A nanobody against a DNA-binding protein from Chitinophagaceae

The surface covered by the nanobody was a patch of β-strands and adjoining loops on a DNA-binding protein from Chitinophagaceae. The strands offered glycines, aliphatic and aromatic side chains and an arginine, while the loops carried several polar and charged groups. All structures and outcomes described here are predictions from a structural model, and none was verified by measurement.

Target sequence: MCKFITVALAAMITSFSVSAQTKITPDEAAKHIGDSVIVCGKIFGGRYFDKGENKITLLNMGAAYPQSPLTIVIEEAGRKNFTLKPEEFYTDKEVCISGVIKEFKGKPQIIVAKEADIVVKK

Starting nanobody: EVKLVESGGGLVQPGGSLRLSCAASGSISGLMAVGWYRQTPGKQRDLVADIIGNFMESYGDSVKGRFTISRDNTKNTVYLQMNSLKPEDTAVYYCYGASWDSPDYWGQGTQVTVSS

Here is the predicted structure of the unmutated complex.
Amino acid sequence: MCKFITVALAAMITSFSVSAQTKITPDEAAKHIGDSVIVCGKIFGGRYFDKGENKITLLNMGAAYPQSPLTIVIEEAGRKNFTLKPEEFYTDKEVCISGVIKEFKGKPQIIVAKEADIVVKK
Amino acid sequence: EVKLVESGGGLVQPGGSLRLSCAASGSISGLMAVGWYRQTPGKQRDLVADIIGNFMESYGDSVKGRFTISRDNTKNTVYLQMNSLKPEDTAVYYCYGASWDSPDYWGQGTQVTVSS
């Protein structure tokens, strides 16, 4: 039955997403909210905000702030897992980043907890 | 370039309220963070409140629960609502803005005096 076979193929495709990450560009991030992805593109700048009670590191991927289509978020706990200053080291580099795309106040983000999740392209 | 000008400072009694405004000459939508610091004579400037990346608010411990920061990008303005003011809130309040890849911008400051 064609209808039954199509449903089985669709189910197989959905189970496939558990084991593989979709490779995307930063401009595609908004289409992948909730997805585990590999996103490749240029980091245009970054900043470590360390003066308040809530400390955070932000990198802009794909374009400079505020036009950046994807924000890379390194929470203070995750920053301890970096041997370098991410906002200085990654600026102007082409990188690939593995993670889950989240949305906060309508903007796509990836939270990155470790240096290994950011790979600089050579 | 962004120029920041504070207003709304003044003398207020303990327990009172005051609203500070910070008008920007350029768009604040391009600023990575906006906020307020305060300084008393002989001391370093302390963070009062900021908004980072239009999503994360942060407050100094002594003002948490009493002060509220907000921004209005269409008016190029940052606000600080100050409630339940105490004499120890007496200070010069500075508006600041952080750009992505240039030095921070600072206003000239506005005096807040809380005294009976």
């Amino acid at each position: 039955m064609c209808k039954f076979i199509t449903v089985a193929l669709a189910a197989m495709i959905t189970s496939f997403s558990v084991s593989a990450q979709t490779k995307i560009t930063p401009d595609e991030a908004a289409k992948h909210i909730g997805d585990s992805v590999i996103v490749c593109g240029k980091i245009f700048g970054g900043r470590y905000f360390d003066k308040g009670e809530n400390k955070i590191t932000l990198l802009n991927m794909g374009a400079a702030y505020p036009q950046s289509p994807l924000t890379i978020v390194i929470e203070e706990a995750g920053r301890k897992n970096f041997t370098l200053k991410p906002e200085e080291f990654y600026t102007d580099k082409e990188v690939c980043i593995s993670g889950v795309i989240k949305e906060f106040k309508g903007k796509p983000q990836i939270i990155v907890a470790k240096e290994a999740d950011i790979v600089v392209k050579k | 370039e962004v120029k920041l000008v504070e207003s709304g400072g003044g003398l207020v009694q303990p327990g009172g309220s005051l609203r500070l405004s910070c008008a920007a000459s350029g768009s604040i939508s391009g600023l990575m963070a906006v906020g307020w610091y305060r300084q008393t004579p002989g001391k370093q400037r302390d963070l009062v409140a900021d908004i980072i990346g239009n999503f994360m608010e942060s407050y100094g411990d002594s003002v948490k629960g009493r002060f509220t920061i907000s921004r209005d990008n269409t008016k190029n303005t940052v606000y600080l609502q100050m409630n339940s003011l105490k004499p120890e809130d007496t200070a010069v309040y500075y508006c600041y803005g952080a750009s992505w890849d240039s030095p921070d911008y600072w206003g000239q400051g506005t005096q807040v005096t809380v005294s009976s």

Residues are numbered sequentially along each chain, without an antibody numbering scheme. At the outset, Met32 and Ala33 of the nanobody's CDR1 and Ile52 of CDR2 gathered around the target's Phe49. The rest of CDR2 lay along the target's Glu53, Asn54, Ile56, Leu58 and Phe104, and CDR3 met its Gly45 and Arg47. Each mutant was built on the current lead, initially this starting design, and compared with it.

Ser58Tyr, in CDR2, was strongly disfavored by the calculation. The serine had hydrogen-bonded to the backbone of the target's Glu53 and Asn54, whereas the mutant could not be placed reliably on the target. A phenol ring was probably too bulky for a position so close to the loop's main chain.

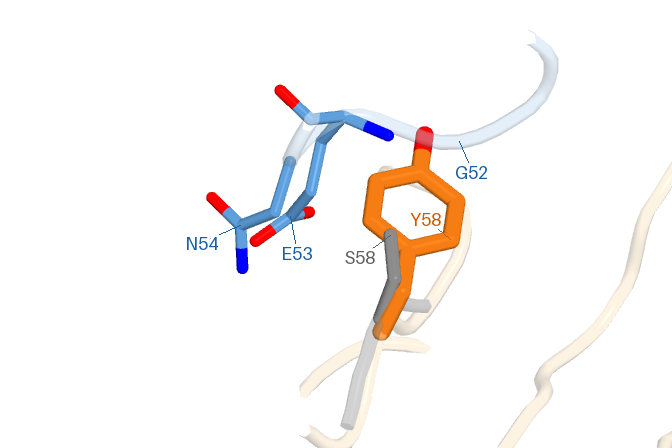
Ser58Tyr laid onto the earlier pose beside target Gly52, Glu53 and Asn54, with the old side chain gray, the new one orange and target residues blue. Here and below, any dashes link polar atoms that lie close in one sampled model; the description keeps to bonds found in a majority of the models.

Leu31Phe + Ser99Gly + Trp100Glu had a higher predicted affinity and became the current lead. In CDR3, Glu100 kept the tryptophan's contact with the target's Gly45 and added a hydrogen bond to its Asn60, while Gly99 preserved a backbone bond to Arg47. The main chain of Phe31 bonded to the target's Tyr65, which the leucine had only grazed. These gains apparently outweighed the loss of CDR2's hydrogen bonds to the target's Glu53 and Asn54, although no single replacement could be credited.

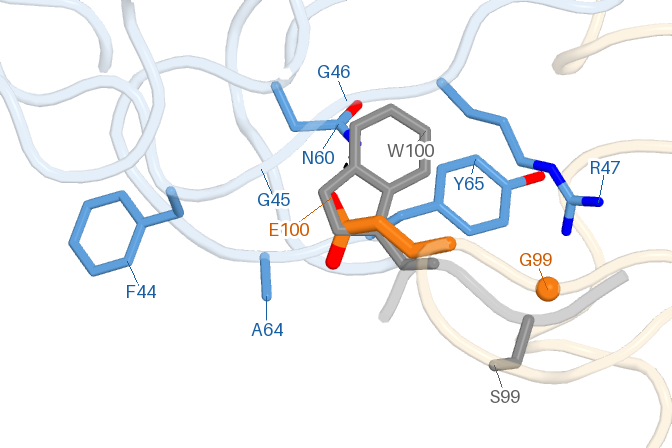
Trp100Glu and Ser99Gly with target Gly45, Arg47, Asn60 and Tyr65.

Phe55Tyr + Ser102Asp left predicted affinity essentially unchanged, and the current lead stayed. Tyr55 still lay against the target's Ile56 and Leu58, exchanged Phe104 for Val73, and hydrogen-bonded to Glu75. In CDR3, Asp102 lost the serine's backbone bond to the target's Arg47 and formed no salt bridge in its place. Gains and losses may have cancelled.

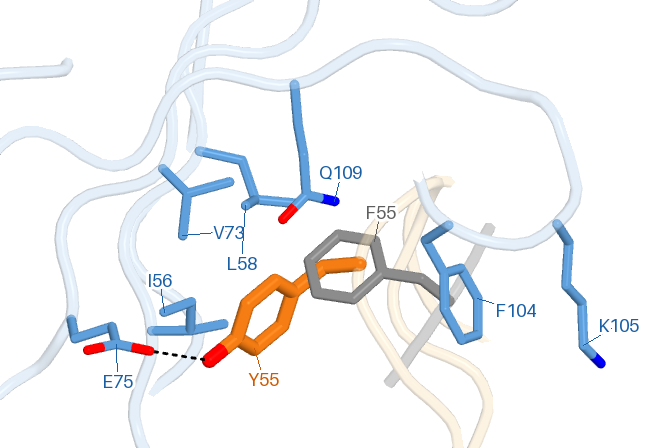
Phe55Tyr with target Ile56, Leu58, Val73, Glu75 and Phe104.

Ala33Met + Glu100Ile underperformed badly in silico. Met33 met the target's Phe49, as the alanine had, without finding another partner. Ile100 shifted from the target's Gly45 to Gly46 and, having no polar side-chain group, gave up the bond to Asn60. Either that loss or crowding by the methionine could have been responsible.

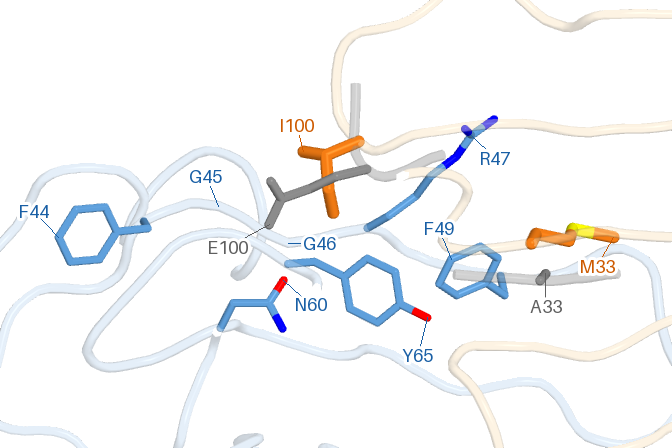
Glu100Ile and Ala33Met with target Gly45, Gly46, Phe49 and Asn60.

Met56Leu + Ser58Asn was favored by the calculation and was carried forward. Leu56 took over the methionine's contacts with the target's Asn54 and Ile56. The serine, by now only brushing Asn54, gave way to an asparagine that hydrogen-bonded to both the backbone and the side chain of that target residue. A short amide can donate and accept hydrogen bonds with little bulk, making Asn58 the likelier contributor, though it was not tested alone.

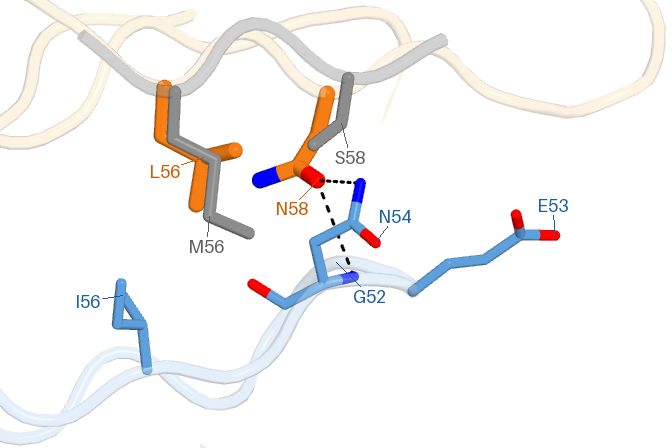
Met56Leu and Ser58Asn with target Glu53, Asn54 and Ile56.

With Met32Tyr, predicted affinity was much lower. The methionine had nestled among the target's Arg47, Phe49, Leu58 and Tyr65. Tyrosine reached Gly46 and hydrogen-bonded to Asn60 but left Leu58, and CDR3 lost contacts with the target's Ala64 and Arg47. The rigid ring seemed to fit this largely nonpolar site less well than a flexible thioether, and a new hydrogen bond did not compensate.

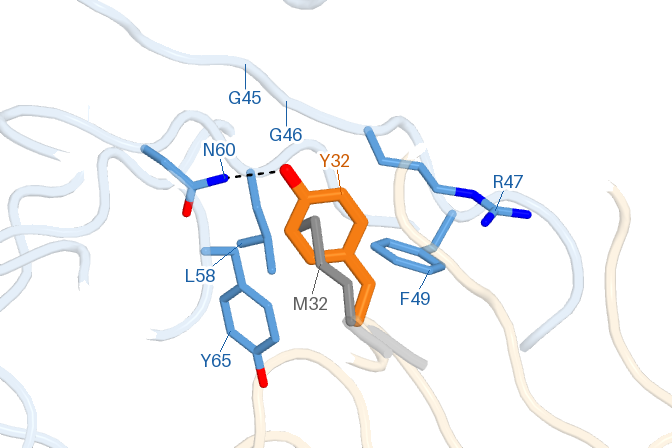
Met32Tyr with target Arg47, Phe49, Leu58, Asn60 and Tyr65.

Phe31Leu + Phe55Ile + Glu100Leu fell far short of the current lead in silico. Residue 31 only skimmed the target's Tyr65 in either form. Ile55 retained the target's Phe104 and Gln109 and picked up Thr71, but lost Ile56, Leu58 and Lys105. Leu100, like the earlier isoleucine, moved to the target's Gly46 and made no bond to Asn60. The changes at 55 and 100 were thus the more plausible causes.

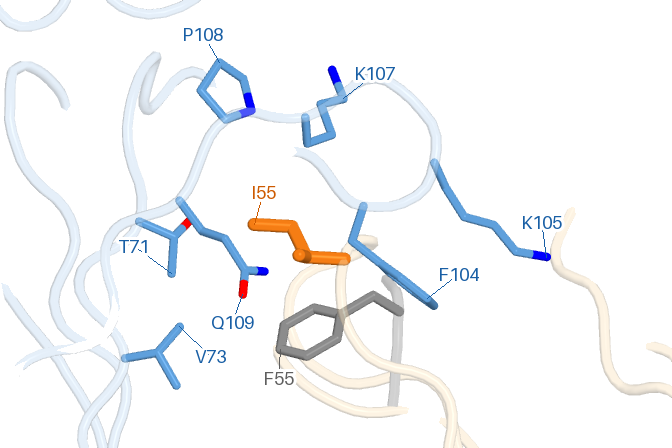
Phe55Ile with target Thr71, Phe104, Lys105 and Gln109.

Ala98Leu + Ser102Ile, both in CDR3, was disfavored by the calculation. Leu98 pressed more fully against the target's Arg47 and Phe49 than alanine had, but Ile102 made no lasting contact where serine had bonded to Arg47 through its backbone. The binder's Met32 also lost the target's Leu58, and Asn58 lost its bond to the Asn54 side chain. The added bulk may have displaced neighboring residues.

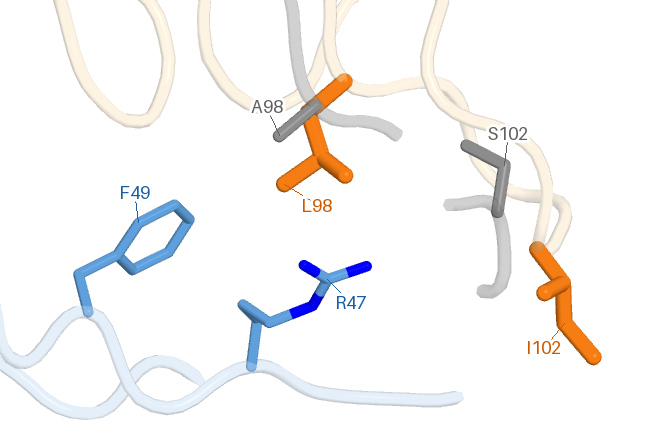
Ala98Leu and Ser102Ile with target Arg47 and Phe49.

Asp101Gly outperformed the current lead in silico and replaced it. The aspartate had no persistent partner, and the glycine came only into glancing contact with the target's Arg47. Elsewhere, the binder's Glu100 reached the target's Tyr65, and Glu57 regained a backbone bond to Asn54 while losing a salt bridge to Lys105. The direct contacts explained little; glycine may have let CDR3 adopt a more suitable backbone shape.

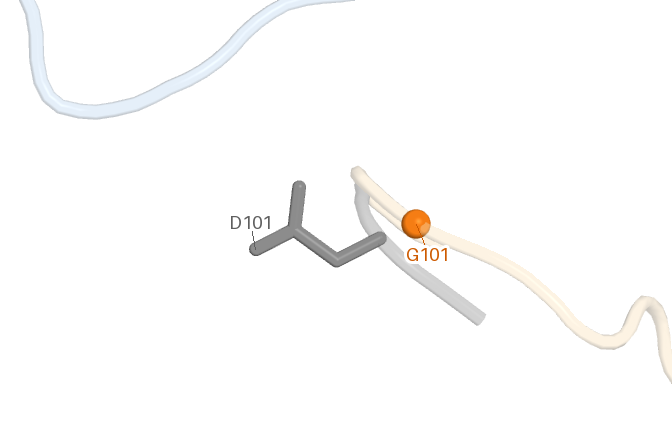
Asp101Gly, with no target residue near enough to be drawn.

Ile52Met lowered predicted affinity sharply. Both side chains touched the target's Phe49 and Ile56, but the rest of CDR2 suffered despite some new contacts: Phe55 lost the target's Ile56, and Leu56 and Glu57 lost their hold on its Asn54. The compact, β-branched isoleucine may have braced the loop in a way that the longer methionine could not.

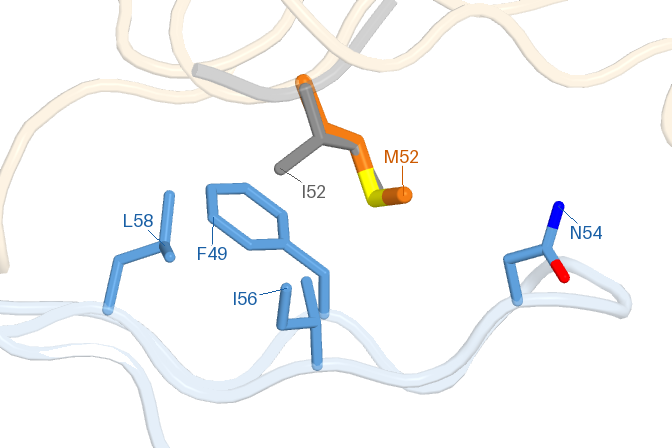
Ile52Met with target Phe49, Asn54, Ile56 and Leu58.

The calculation was indifferent to Ser29Asp, which was not kept. Serine and aspartate alike made only marginal contact with the target's Tyr65 and Pro66, consistent with a CDR1 position on the rim, where a charge could stay solvated.

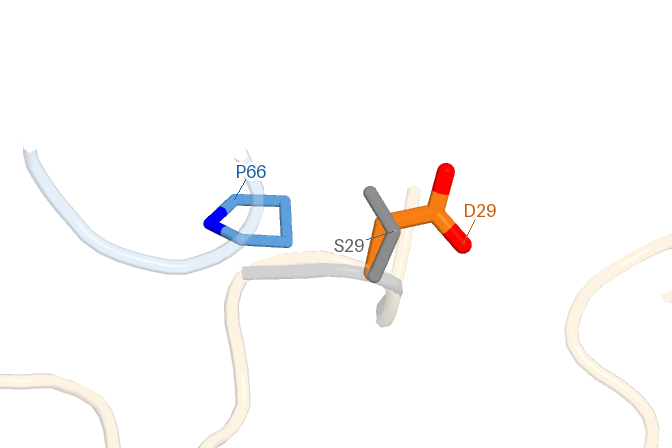
Ser29Asp with target Pro66.

For Phe31Leu + Met32Asn + Phe55Val, predicted affinity was far lower. Residue 31 remained peripheral. Asn32 kept the target's Phe49 and Tyr65 but no longer reached Arg47 or Leu58. Val55 held the target's Leu58 and met Thr71 and Val73, leaving Ile56, Lys105 and Gln109, and the binder's Leu56 came away too. Shrinking both hydrophobic side chains probably left the nonpolar surface poorly covered.

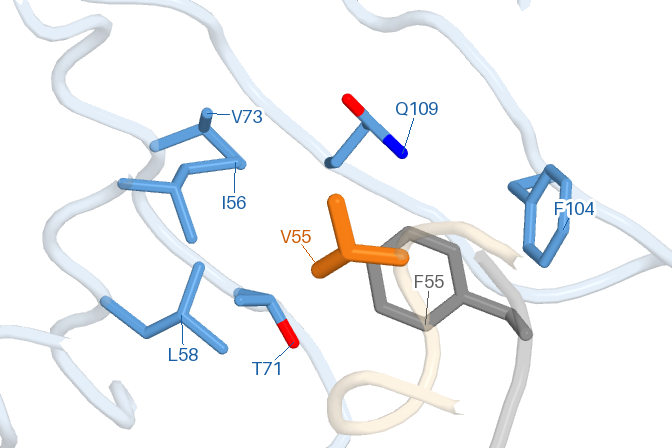
Phe55Val, with the old binder laid onto the new pose, near target Ile56, Leu58, Thr71 and Val73.

Glu57Ile + Pro103Lys raised predicted affinity and became the current lead. Ile57 kept the backbone bond to the target's Asn54. Proline had made no stable contact, whereas Lys103 bonded through its main chain to the target's Arg47, which also gained the binder's Tyr96 and Ala98 as partners. Since the new side chains showed no contacts of their own, the benefit may have come from loop conformation, perhaps by releasing the proline's constraint on CDR3.

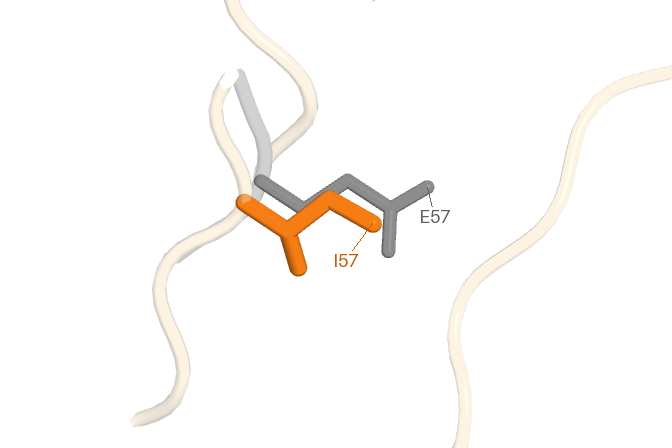
Glu57Ile, with no target residue close enough to appear.

Gly30Arg + Ile52Met underperformed in silico. Arg30, like the glycine, stayed at the fringe of the target's Tyr65 and Pro66. Met52 again preserved the contacts with Phe49 and Ile56 while its neighbors loosened: Leu56 left the target's Ile56, and Ile57 and Asn58 lost bonds to its Asn54 and Glu53, respectively. The recurrence pointed to the methionine.

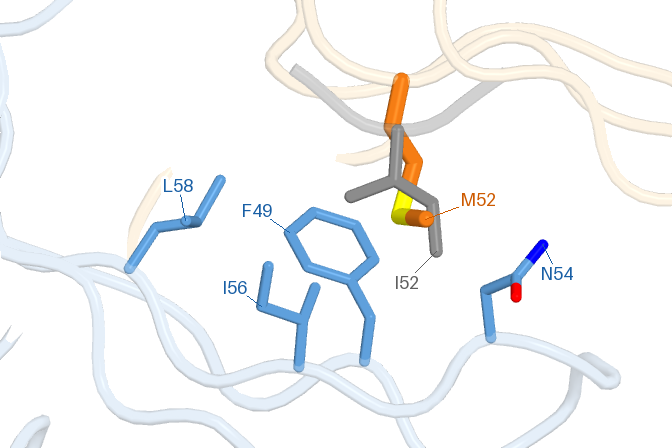
Ile52Met with target Phe49, Asn54, Ile56 and Leu58.

Gly53Tyr + Ile57Val gave a lower predicted affinity. Where glycine had scarcely met the target's Leu58, Tyr53 spread over Phe49, Leu58, Tyr65 and Thr71 and hydrogen-bonded to Asn60. However, the binder's Met32 lost Phe49 and Leu58, and Val57 lacked the backbone bond to the target's Asn54. The tyrosine appeared to compete for surface that the methionine already covered.

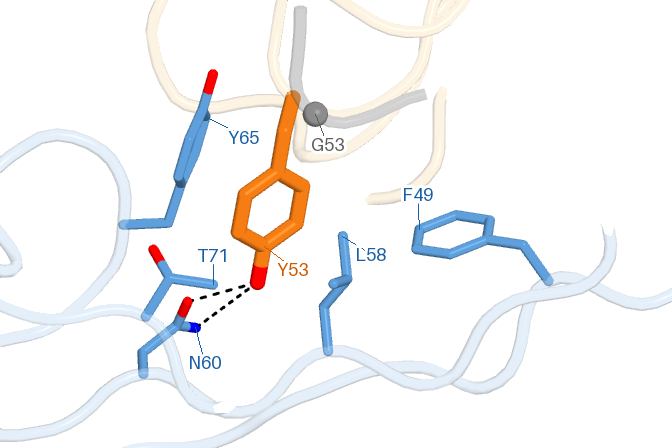
Gly53Tyr with target Phe49, Leu58, Asn60, Tyr65 and Thr71.

The calculation heavily disfavored Ile52Gly + Gly53Gln + Phe55Gly. The binder's Gly52 made none of the isoleucine's contacts with Phe49 and Ile56, and Gly55 traded the ring's contacts with the target's Ile56, Phe104 and Gln109 for a backbone bond to Lys105. Gln53 reached the target's Leu58, Tyr65 and Asn60, which presumably could not make up for stripping CDR2 of so much hydrophobic surface.

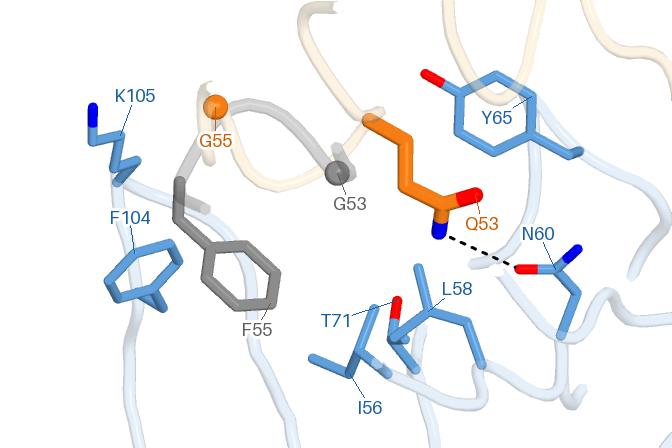
Phe55Gly and Gly53Gln with target Ile56, Leu58, Asn60, Tyr65, Phe104 and Lys105.

Asn58Gln + Gly101Pro underperformed the current lead in silico. The longer Gln58 kept its bonds to the target's Asn54 but lost the contact with Gly52 and the bond to the Glu53 backbone. In the current lead, Gly101 had come to bond with the target's Arg47 and, backbone to backbone, with Gly46. Proline, which is rigid and has no amide hydrogen, kept only the link to Arg47. Either loss could have mattered.

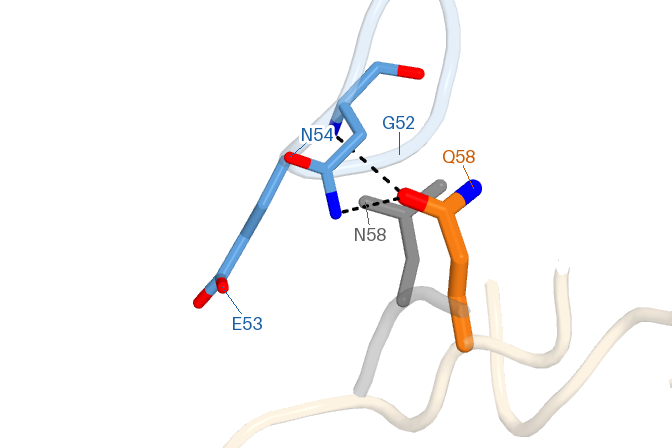
Asn58Gln with target Gly52, Glu53 and Asn54.

The best design therefore carried Leu31Phe + Met56Leu + Glu57Ile + Ser58Asn + Ser99Gly + Trp100Glu + Asp101Gly + Pro103Lys. Its predicted affinity was far higher than that of the starting nanobody, and its interface was modelled with confidence.

Final nanobody: EVKLVESGGGLVQPGGSLRLSCAASGSISGFMAVGWYRQTPGKQRDLVADIIGNFLINYGDSVKGRFTISRDNTKNTVYLQMNSLKPEDTAVYYCYGAGEGSKDYWGQGTQVTVSS

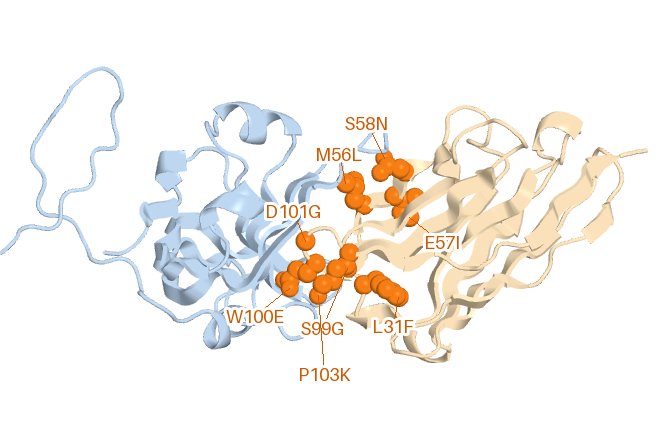
The whole final complex, with the target pale blue, the binder pale orange and side chains that differ from the start as orange spheres.

Over the target's Phe49, Ile56, Leu58 and Phe104, the predictions favored closely fitted hydrophobic side chains: flexible Met32, small Ala33, branched Ile52 and an aromatic ring at binder position 55. Tyrosine at 32 and methionine at 52 were each disfavored alone. Mutants that shrank residue 55 or enlarged Gly53 also fared poorly, always alongside other replacements.

At the polar margins, the predictions favored a short amide at binder position 58 for the target's Glu53–Asn54 loop, and glutamate at 100, rather than an aliphatic residue, for its Asn60. Along the target's Gly45 to Arg47, they favored a CDR3 able to offer its backbone, with glycine at 99 and 101 and no proline at 101 or 103, supported by the salt bridge from Asp104 to Arg47. The changes to avoid were bulk at 58 and, more generally, side chains that won new contacts at the expense of their neighbors' fit.